Scientist: The target is the NIF system FeS cluster assembly NifU C-terminal domain-containing protein from Spiroplasma.

Its sequence: MEIKELEQKVKDILDQLRVYVTQDGGDMEFVALKDRIVYIRLLGNCVGCGLTEITYKEGIESILFEEFPYDIDGVELIM

The starting antibody Fv, numbered sequentially along each chain: VH: EVTLKESGPALVKPTQTLTLTCTFSGFSLSYSRGRVGWIRQPPGKALEWLANIDGEDDKSYNPSLKNRLTISKDTSKNQVVLTMTNMDPVDTATYYCARIIFFFFNVWGQGTMVTVSS VL: DIQMTQSPSSLSASVGDRVTITCLASEDIGFRLAWYQQKPGKAPKLLIYAADFLHSGVPSRFSGSGSGTDYTLTISSLQPEDFATYYCQQDFSLPFTFGGGTKVEIK

Backbone model:
């Protein structure tokens, strides 16, 4: 899969998953896809919100691994 | 590939304690990579959530059953164990374990039927 | 506890029909809703989460919609393999609760 196509598909999935973050008073954004790692930033009230940052990271990773088992190795949170 | 399988007795007498084991593969609780939950379904009836556990040993129980339920894990064996005390015929159901992503049940085991009767 | 009310409890339809199943929550659940398909003697299978996000491998004839307290599962063109019972589940707050189910029968 082309890197730009993969990146757009990842962004589309992240947009759909925002409900778990925005419900807690925050937001998230795609930062980069580098070396098979998706970098995201949590925004607003999500820092220290009702869900832990680990829960968001692991949930997103699990979804991306199911959708892109050969293209994505993980998700990392960036400040 | 993620799979889960329930094991335990098919028949339990009233007042006895039920112990169910969920053995899973394709993911691990060692690094908080997911959560495992238990759900039951009486014959012909709706699903009822029972309990969850994650890799950090964070546990949640259905409040209607809280005094009867204990959930634990053995991370080295990829197992989660549910114990339910004081079984009653109304607890007759198929019991499922499932992998949880965020808060929904992503992959389910095949289920195990538990009948509670004399 | 958040009560989930499904309607109808059962329906019969022909192959090719558009089928709509409704799930009502007793309070606003903010799109935190999943749909499951269960065939007789089998475990439930995830179809949709976050109200409208189609799970990987689920046919595109399935779709979800709704907001607040009112949610809908739609099958745009019913197929013979869609004979099953469908359940909604809120994941907004503990305890997680399910609807009573909708049994879909093929004529």
């Amino acid at each position: 899969m082309e890197i730009k196509e993969l990146e757009q598909k990842v962004k589309d999935i992240l947009d759909q998953l925002r409900v778990y973050v925005t419900q807690d008073g925050g937001d998230m954004e795609f930062v980069a896809l580098k070396d098979r790692i998706v970098y995201i930033r949590l925004l607003g009230n999500c820092v220290g919100c009702g869900l832990t940052e680990i829960t968001y990271k692991e949930g997103i990773e699990s979804i991306l691994f199911e959708e892109f088992p050969y293209d994505i190795d993980g998700v990392e949170l960036i400040m | 590939e993620v799979t889960l399988k329930e094991s335990g007795p098919a028949l339990v007498k009233p007042t006895q304690t039920l112990t169910l084991t969920c053995t899973f593969s394709g993911f691990s609780l060692s690094y908080s990579r997911g959560r495992v939950g238990w759900i039951r379904q009486p014959p012909g009836k709706a699903l009822e959530w029972l309990a969850n556990i994650d890799g950090e040993d964070d546990k949640s129980y259905n409040p209607s059953l809280k005094n009867r339920l204990t959930i634990s894990k053995d991370t080295s064996k990829n197992q989660v164990v549910l114990t339910m005390t004081n079984m009653d015929p109304v607890d007759t159901a198929t019991y499922y374990c499932a992998r949880i992503i965020f808060f929904f049940f992503n992959v389910w085991g095949q289920g195990t039927m538990v009948t509670v009767s004399s | 506890d958040i009560q989930m009310t499904q309607s109808p409890s059962s329906l019969s339809a022909s192959v090719g029909d558009r089928v709509t199943i409704t799930c009502l929550a007793s309070e606003d659940i903010g799109f935190r809703l999943a749909w499951y398909q269960q065939k007789p003697g089998k475990a439930p299978k995830l179809l949709i989460y976050a109200a409208d996000f189609l799970h990987s491998g689920v046919p595109s004839r399935f779709s979800g919609s709704g907001s607040g307290t009112d949610y809908t599962l739609t099958i745009s063109s019913l197929q013979p393999e869609d004979f099953a019972t469908y359940y909604c589940q809120q994941d907004f707050s503990l305890p997680f609760t399910f609807g009573g189910g909708t049994k879909v029968e093929i004529k």

Colleague: All the structures and binding changes are computed predictions, not measurements.

Scientist: The first variant pairs heavy R99K with light A50Y. Heavy R99 hydrogen-bonds to target S62 and forms a salt bridge with E66, while light A50 grazes target Q16, V19 and Y20. If we swap these in, does the binder hold on any differently?

Colleague: Yes, it is predicted to lose much of its hold, so the start remains our template. No reliable pose emerges. Lysine may miss arginine's partners, or tyrosine may crowd the target helix, but the effects can't be separated.

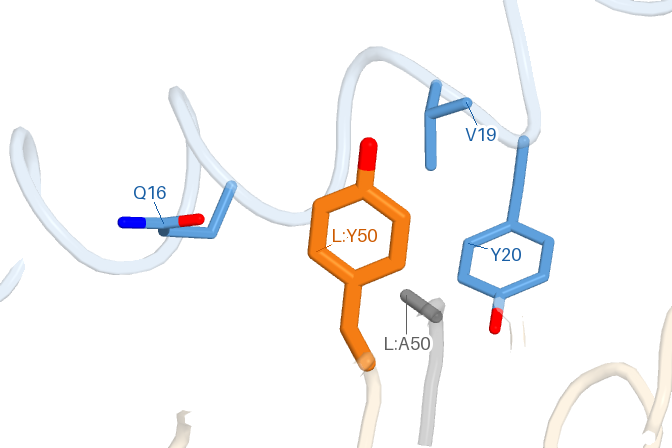
Light A50Y near target Q16, V19 and Y20, with the old side chain gray, the new one orange and target residues blue. Each close-up shows one of several predicted models, with close polar atoms joined by dashes; the discussion ignores those that don't recur across predictions.

Scientist: Heavy S32 just brushes target E58, and heavy F102 sits against target L17, Y20, Y56, G59 and I60. Is heavy S32F with heavy F102T bad news for binding?

Colleague: Yes, predicted binding suffers badly, and the binder's placement becomes uncertain. Small, polar threonine may leave a hydrophobic patch unfilled, though the added bulk at heavy 32 could also matter.

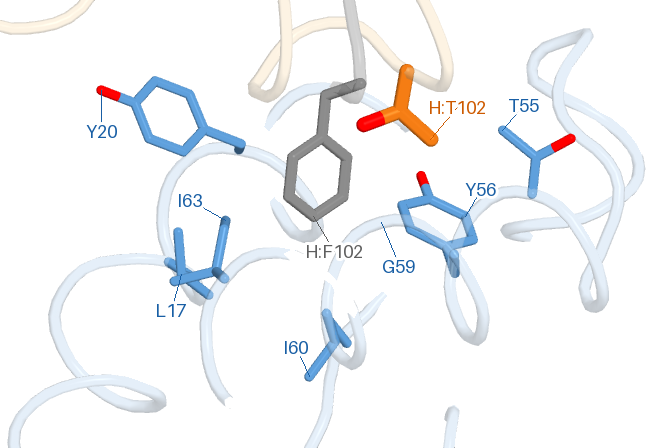
Heavy F102T among target L17, Y20, Y56, G59 and I60.

Scientist: Light G30 makes only glancing contact with target V19. If I introduce light G30Y, does binding go down?

Colleague: No, it is predicted to hold steady, and the template stays. The tyrosine also just grazes V19. Light R32 gains packing against target V19 and light D52 a hydrogen bond to target Q16, apparently without net benefit.

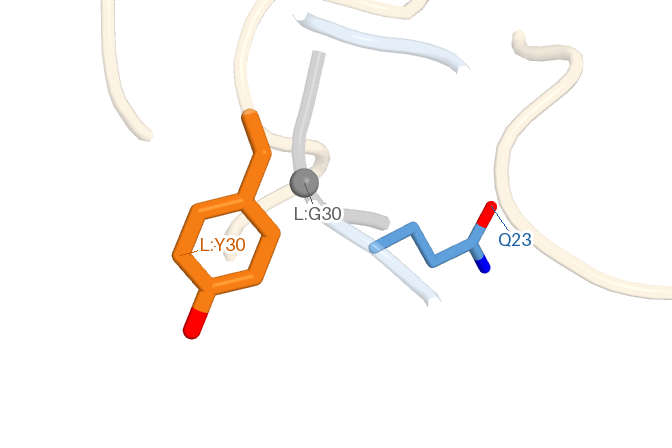
Light G30Y with target Q23.

Scientist: Heavy Y31 skims target E58. Is binding preserved, improved or reduced following heavy Y31L?

Colleague: Preserved, by prediction, so the edit isn't kept. Leucine finds no lasting contact, and heavy R99 loses its salt bridge to target E66. New light-chain contacts with target V19, Q23 and I63 may compensate.

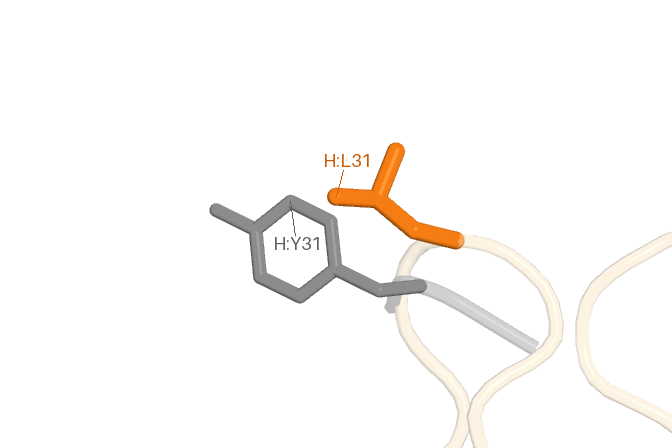
Heavy Y31L, with the old binder laid onto the new pose and no target residue near enough to draw.

Scientist: Heavy I101 rests on target G59, S62 and I63, beside heavy F102 in its hydrophobic patch. Would a variant with heavy I101L and F102Y outcompete the template?

Colleague: No, it is predicted to lose by a wide margin, with no trustworthy pose. Both edits are conservative, which suggests a tight fit here. Either the shifted branch or the extra hydroxyl could disturb it.

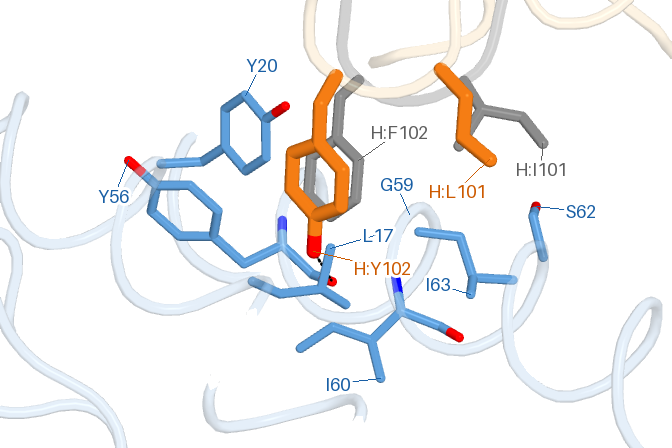
Heavy I101L and F102Y against target Y20, Y56, G59, S62 and I63.

Scientist: Suppose heavy Y31H and S32K are introduced, where both old residues hardly reach target E58. What happens to binding?

Colleague: Little change is predicted, and neither edit carries forward. Histidine stays marginal to E58. Lysine lies against target I54, but that contact seems to add little.

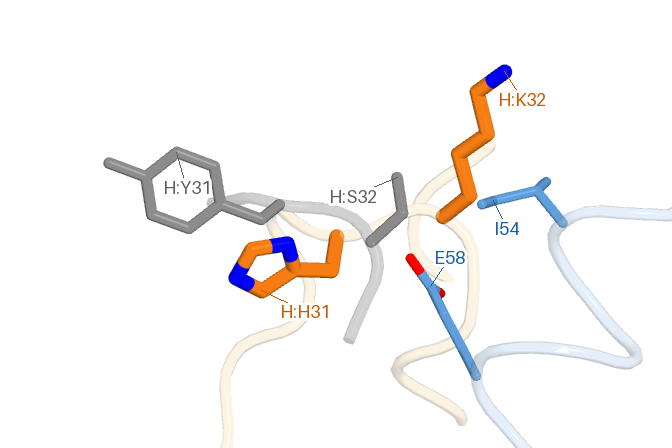
Heavy Y31H and S32K near target I54 and E58.

Scientist: Light D91 hydrogen-bonds to target Y20 and presses against it, while light A50 grazes target Q16, V19 and Y20. With light A50V and D91Q, does the binder hold on any differently?

Colleague: Yes, its computed hold is far weaker, and it has no dependable placement. Both replacements are larger, so crowding around target Y20 is plausible, as is losing the aspartate's hydrogen bond.

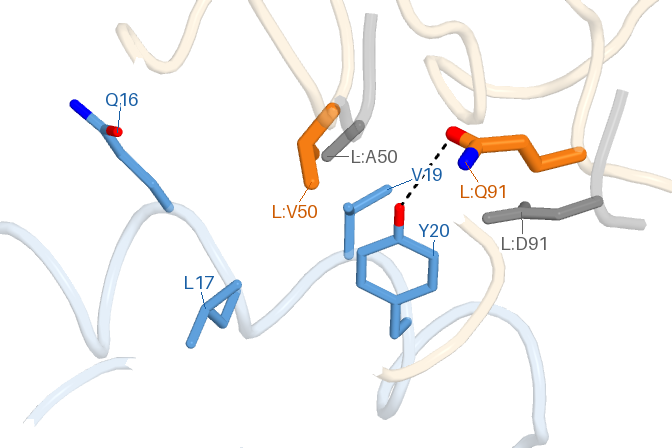
Light A50V and D91Q around target Q16, L17, V19 and Y20.

Scientist: Heavy R33 only brushes target E58 and S62, and heavy F102 covers the patch around target Y20 and Y56. Is heavy R33A with F102L bad news?

Colleague: No, good news: predicted binding rises, and this becomes the template. Heavy A33 nestles against target E58, which now accepts hydrogen bonds from the backbone of heavy 32 and 33 and the heavy S32 side chain. Heavy L102 keeps target Y20, Y56 and G59, and heavy F104 reaches target I63, though light D91 loses its packing with Y20. Removing arginine may let the loop approach, while leucine preserves hydrophobic contact. Neither edit is tested alone.

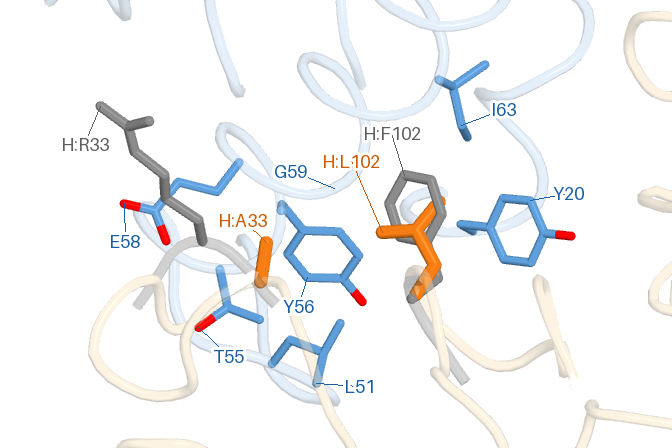
Heavy R33A and F102L with target Y20, T55, Y56, E58 and G59.

Scientist: Heavy R99 bonds to target S62 and E66, and heavy L102 meets target Y20, Y56 and G59. If I introduce heavy R99M and L102S, does binding go down?

Colleague: Yes, it is predicted to drop sharply, leaving no credible pose. Methionine can't form a salt bridge and serine offers little hydrophobic surface, so either could be responsible.

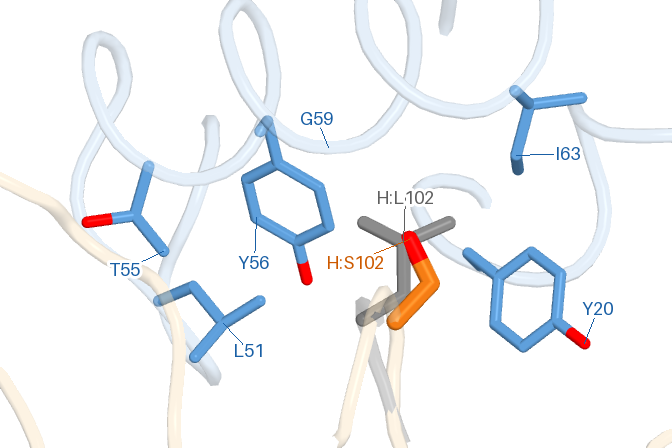
Heavy L102S, laid onto the earlier design's pose, near target Y20, Y56 and G59.

Scientist: Light Y49, a framework residue, leans on target I63. Is binding preserved, improved or reduced following light Y49H?

Colleague: Improved, in the prediction, and the edit joins the template. Histidine lies against target Y20 and hydrogen-bonds to it, while light F53 takes up target I63. The smaller polar ring seems to suit Y20 well enough to outweigh some lost heavy-chain contacts with target E58, S62 and E66.

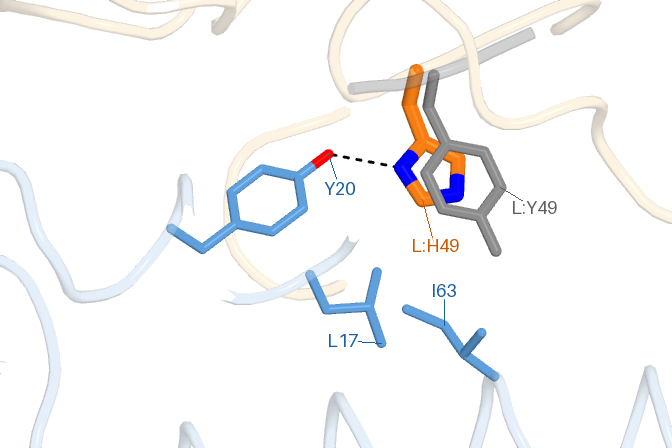
Light Y49H with target L17, Y20 and I63.

Scientist: Heavy Y31 still only skims target E58. Would a heavy Y31S variant outcompete the template?

Colleague: Plausibly not; they are predicted to be evenly matched, so tyrosine stays. Serine has no stable target contact. As with leucine earlier, this side chain appears to matter little.

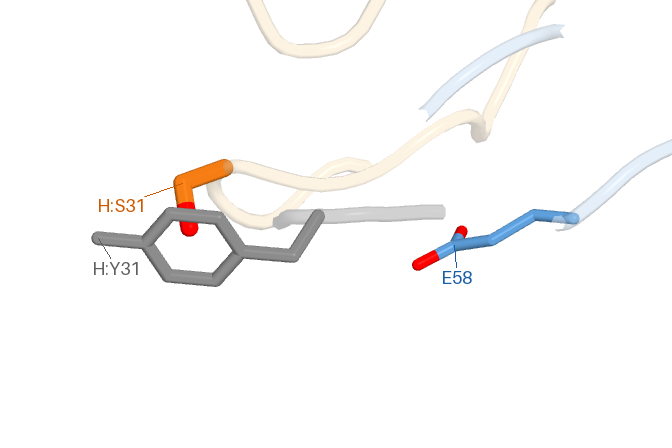
Heavy Y31S near target E58.

Scientist: In this template, heavy S32 has only slight contact with target E58, as does light H55 with target E66. Suppose we introduce heavy S32A and light H55K. What happens?

Colleague: Binding is expected to improve, and both edits enter the template. Light K55 forms a salt bridge with E66, and the heavy A32 backbone hydrogen-bonds to E58. Heavy Y31, I101 and N106 gain contact with target E58, S62 and E66 respectively, while light R32 and F92 lose hydrogen bonds to target Q23. Lysine's dependable charge probably suits glutamate better than histidine does, but the alanine may contribute too.

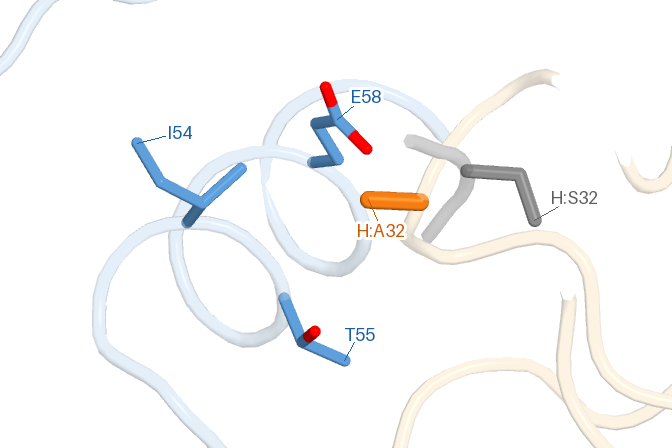
Heavy S32A beside target I54, T55 and E58.

Scientist: Heavy N106 hydrogen-bonds to target E66, and light F53 spans target I13, Q16, L17, I63 and E67. If we swap in heavy N106Y and light F53H, does the hold change?

Colleague: Yes, the modelled hold is much weaker. Heavy Y106 lies against target I63 and E66 without the hydrogen bond. Light H53 keeps only target Q16, now with a hydrogen bond, and light H49 loses target Y20 as light D91 engages it. Uncovering the hydrophobic surface beneath light 53 is one likely cost, though either edit could hurt.

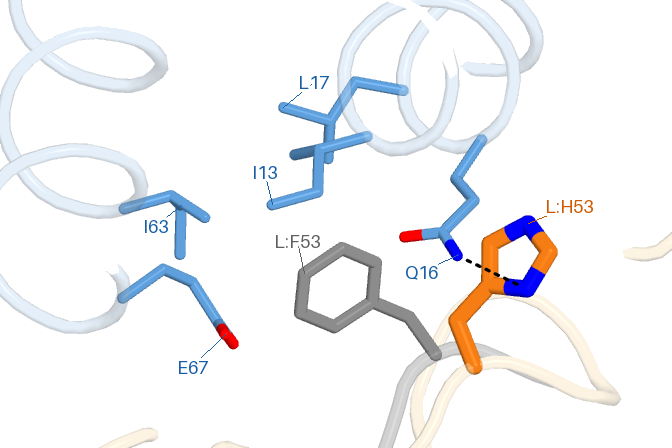
Light F53H with target I13, Q16, L17, I63 and E67.

Scientist: Heavy F103 tucks against target Y20, L51 and Y56. Is heavy F103D bad news for binding?

Colleague: Yes, predicted binding suffers. Aspartate makes no lasting contact, presumably because a short, charged side chain suits this aromatic and aliphatic surface poorly. Restored light-chain hydrogen bonds to target Q23 don't make up the difference.

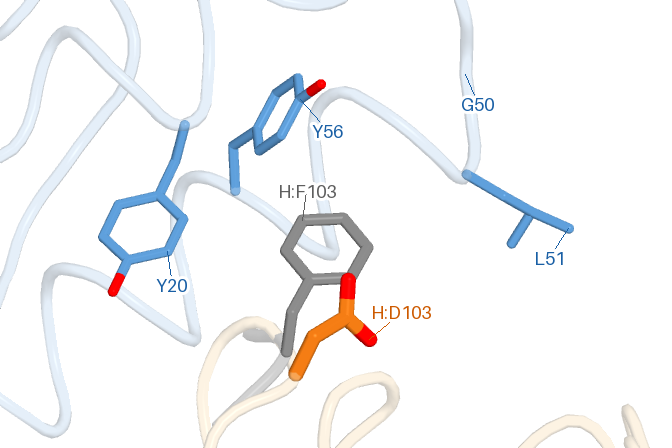
Heavy F103D near target Y20, G50, L51 and Y56.

Scientist: Light R32 lies along target V19 and Y20, and light F53 bridges from target I13, Q16 and L17 to I63 and E67. If I introduce light R32H and F53I, does binding go down?

Colleague: Yes, the computed drop is large. Light H32 keeps that packing and adds hydrogen bonds to target Q23 and the V19 backbone. But light I53 reaches only target Q16, and heavy F103 slips off target Y20 and Y56. Hydrophobicity alone may not replace the broad ring at light 53, although that edit isn't isolated.

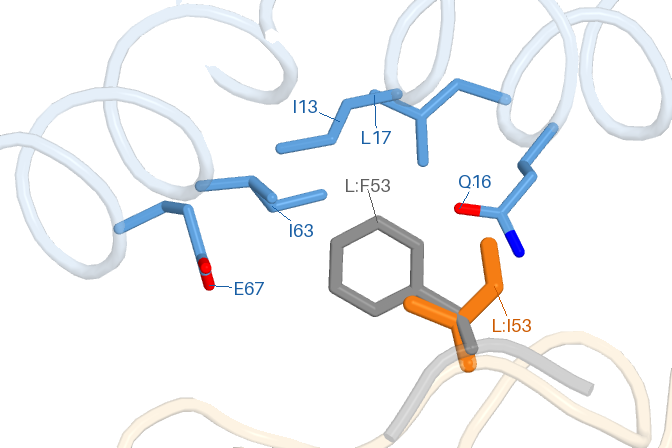
Light F53I with target I13, Q16, L17, I63 and E67.

Scientist: Take heavy F103, against target Y20, L51 and Y56, and light G30, grazing target V19. Is binding preserved, improved or reduced following heavy F103M with light G30Y?

Colleague: Reduced, by prediction, so the template stands. Methionine meets target G50 and L51 but neither tyrosine, and light Y30 stays peripheral. Hydrogen bonds from light A50 to target Y20 and light S56 to target E66 also go. Light G30Y alone is neutral in the starting design, so the missing ring at heavy 103 is the likelier cause.

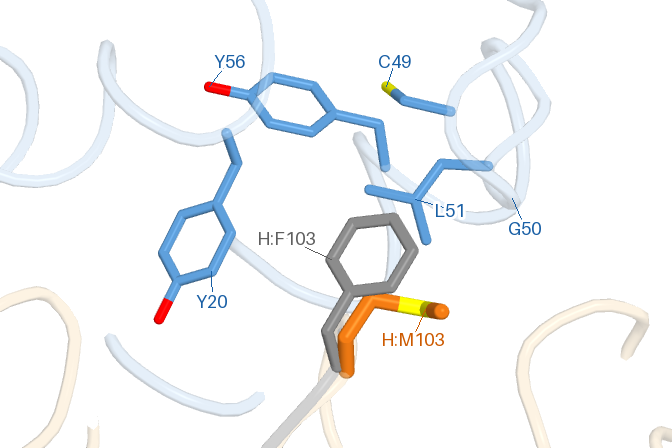
Heavy F103M near target Y20, G50, L51 and Y56.

Scientist: Which design comes out best overall?

Colleague: The one carrying heavy S32A, R33A and F102L with light Y49H and H55K. It is predicted to bind far better than the start, with a confidently modelled interface.

Its sequence: VH: EVTLKESGPALVKPTQTLTLTCTFSGFSLSYAAGRVGWIRQPPGKALEWLANIDGEDDKSYNPSLKNRLTISKDTSKNQVVLTMTNMDPVDTATYYCARIILFFFNVWGQGTMVTVSS VL: DIQMTQSPSSLSASVGDRVTITCLASEDIGFRLAWYQQKPGKAPKLLIHAADFLKSGVPSRFSGSGSGTDYTLTISSLQPEDFATYYCQQDFSLPFTFGGGTKVEIK

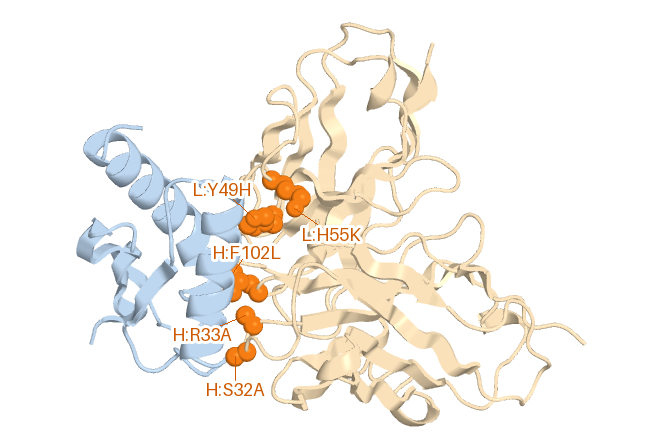
The whole final complex, with the target pale blue, the binder pale orange and side chains that differ from the start as orange spheres.

Scientist: So what does this target want from a binder?

Colleague: The predictions favor a hydrophobic center, with heavy I101, L102, F103 and F104 covering the surface around target Y20, L51, Y56, G59 and I63. They favor an aromatic ring at heavy 103, histidine at light 49 to hydrogen-bond with target Y20, and apparently phenylalanine at light 53 to span the neighboring helices.

Around that center, the target's glutamates need partners. Small residues at heavy 32 and 33 seem to bring the backbone to target E58, while light K55 and heavy N106 serve target E66. Heavy 31 and light 30 look tolerant, with little to gain.

The predictions argue against small polar residues at heavy 102 or 103. Judging only from paired edits, they also discourage enlarging light A50 or replacing heavy R99, heavy I101, heavy N106, light F53 or light D91. Extra hydrogen bonds at the rim don't appear to compensate for lost packing in the center.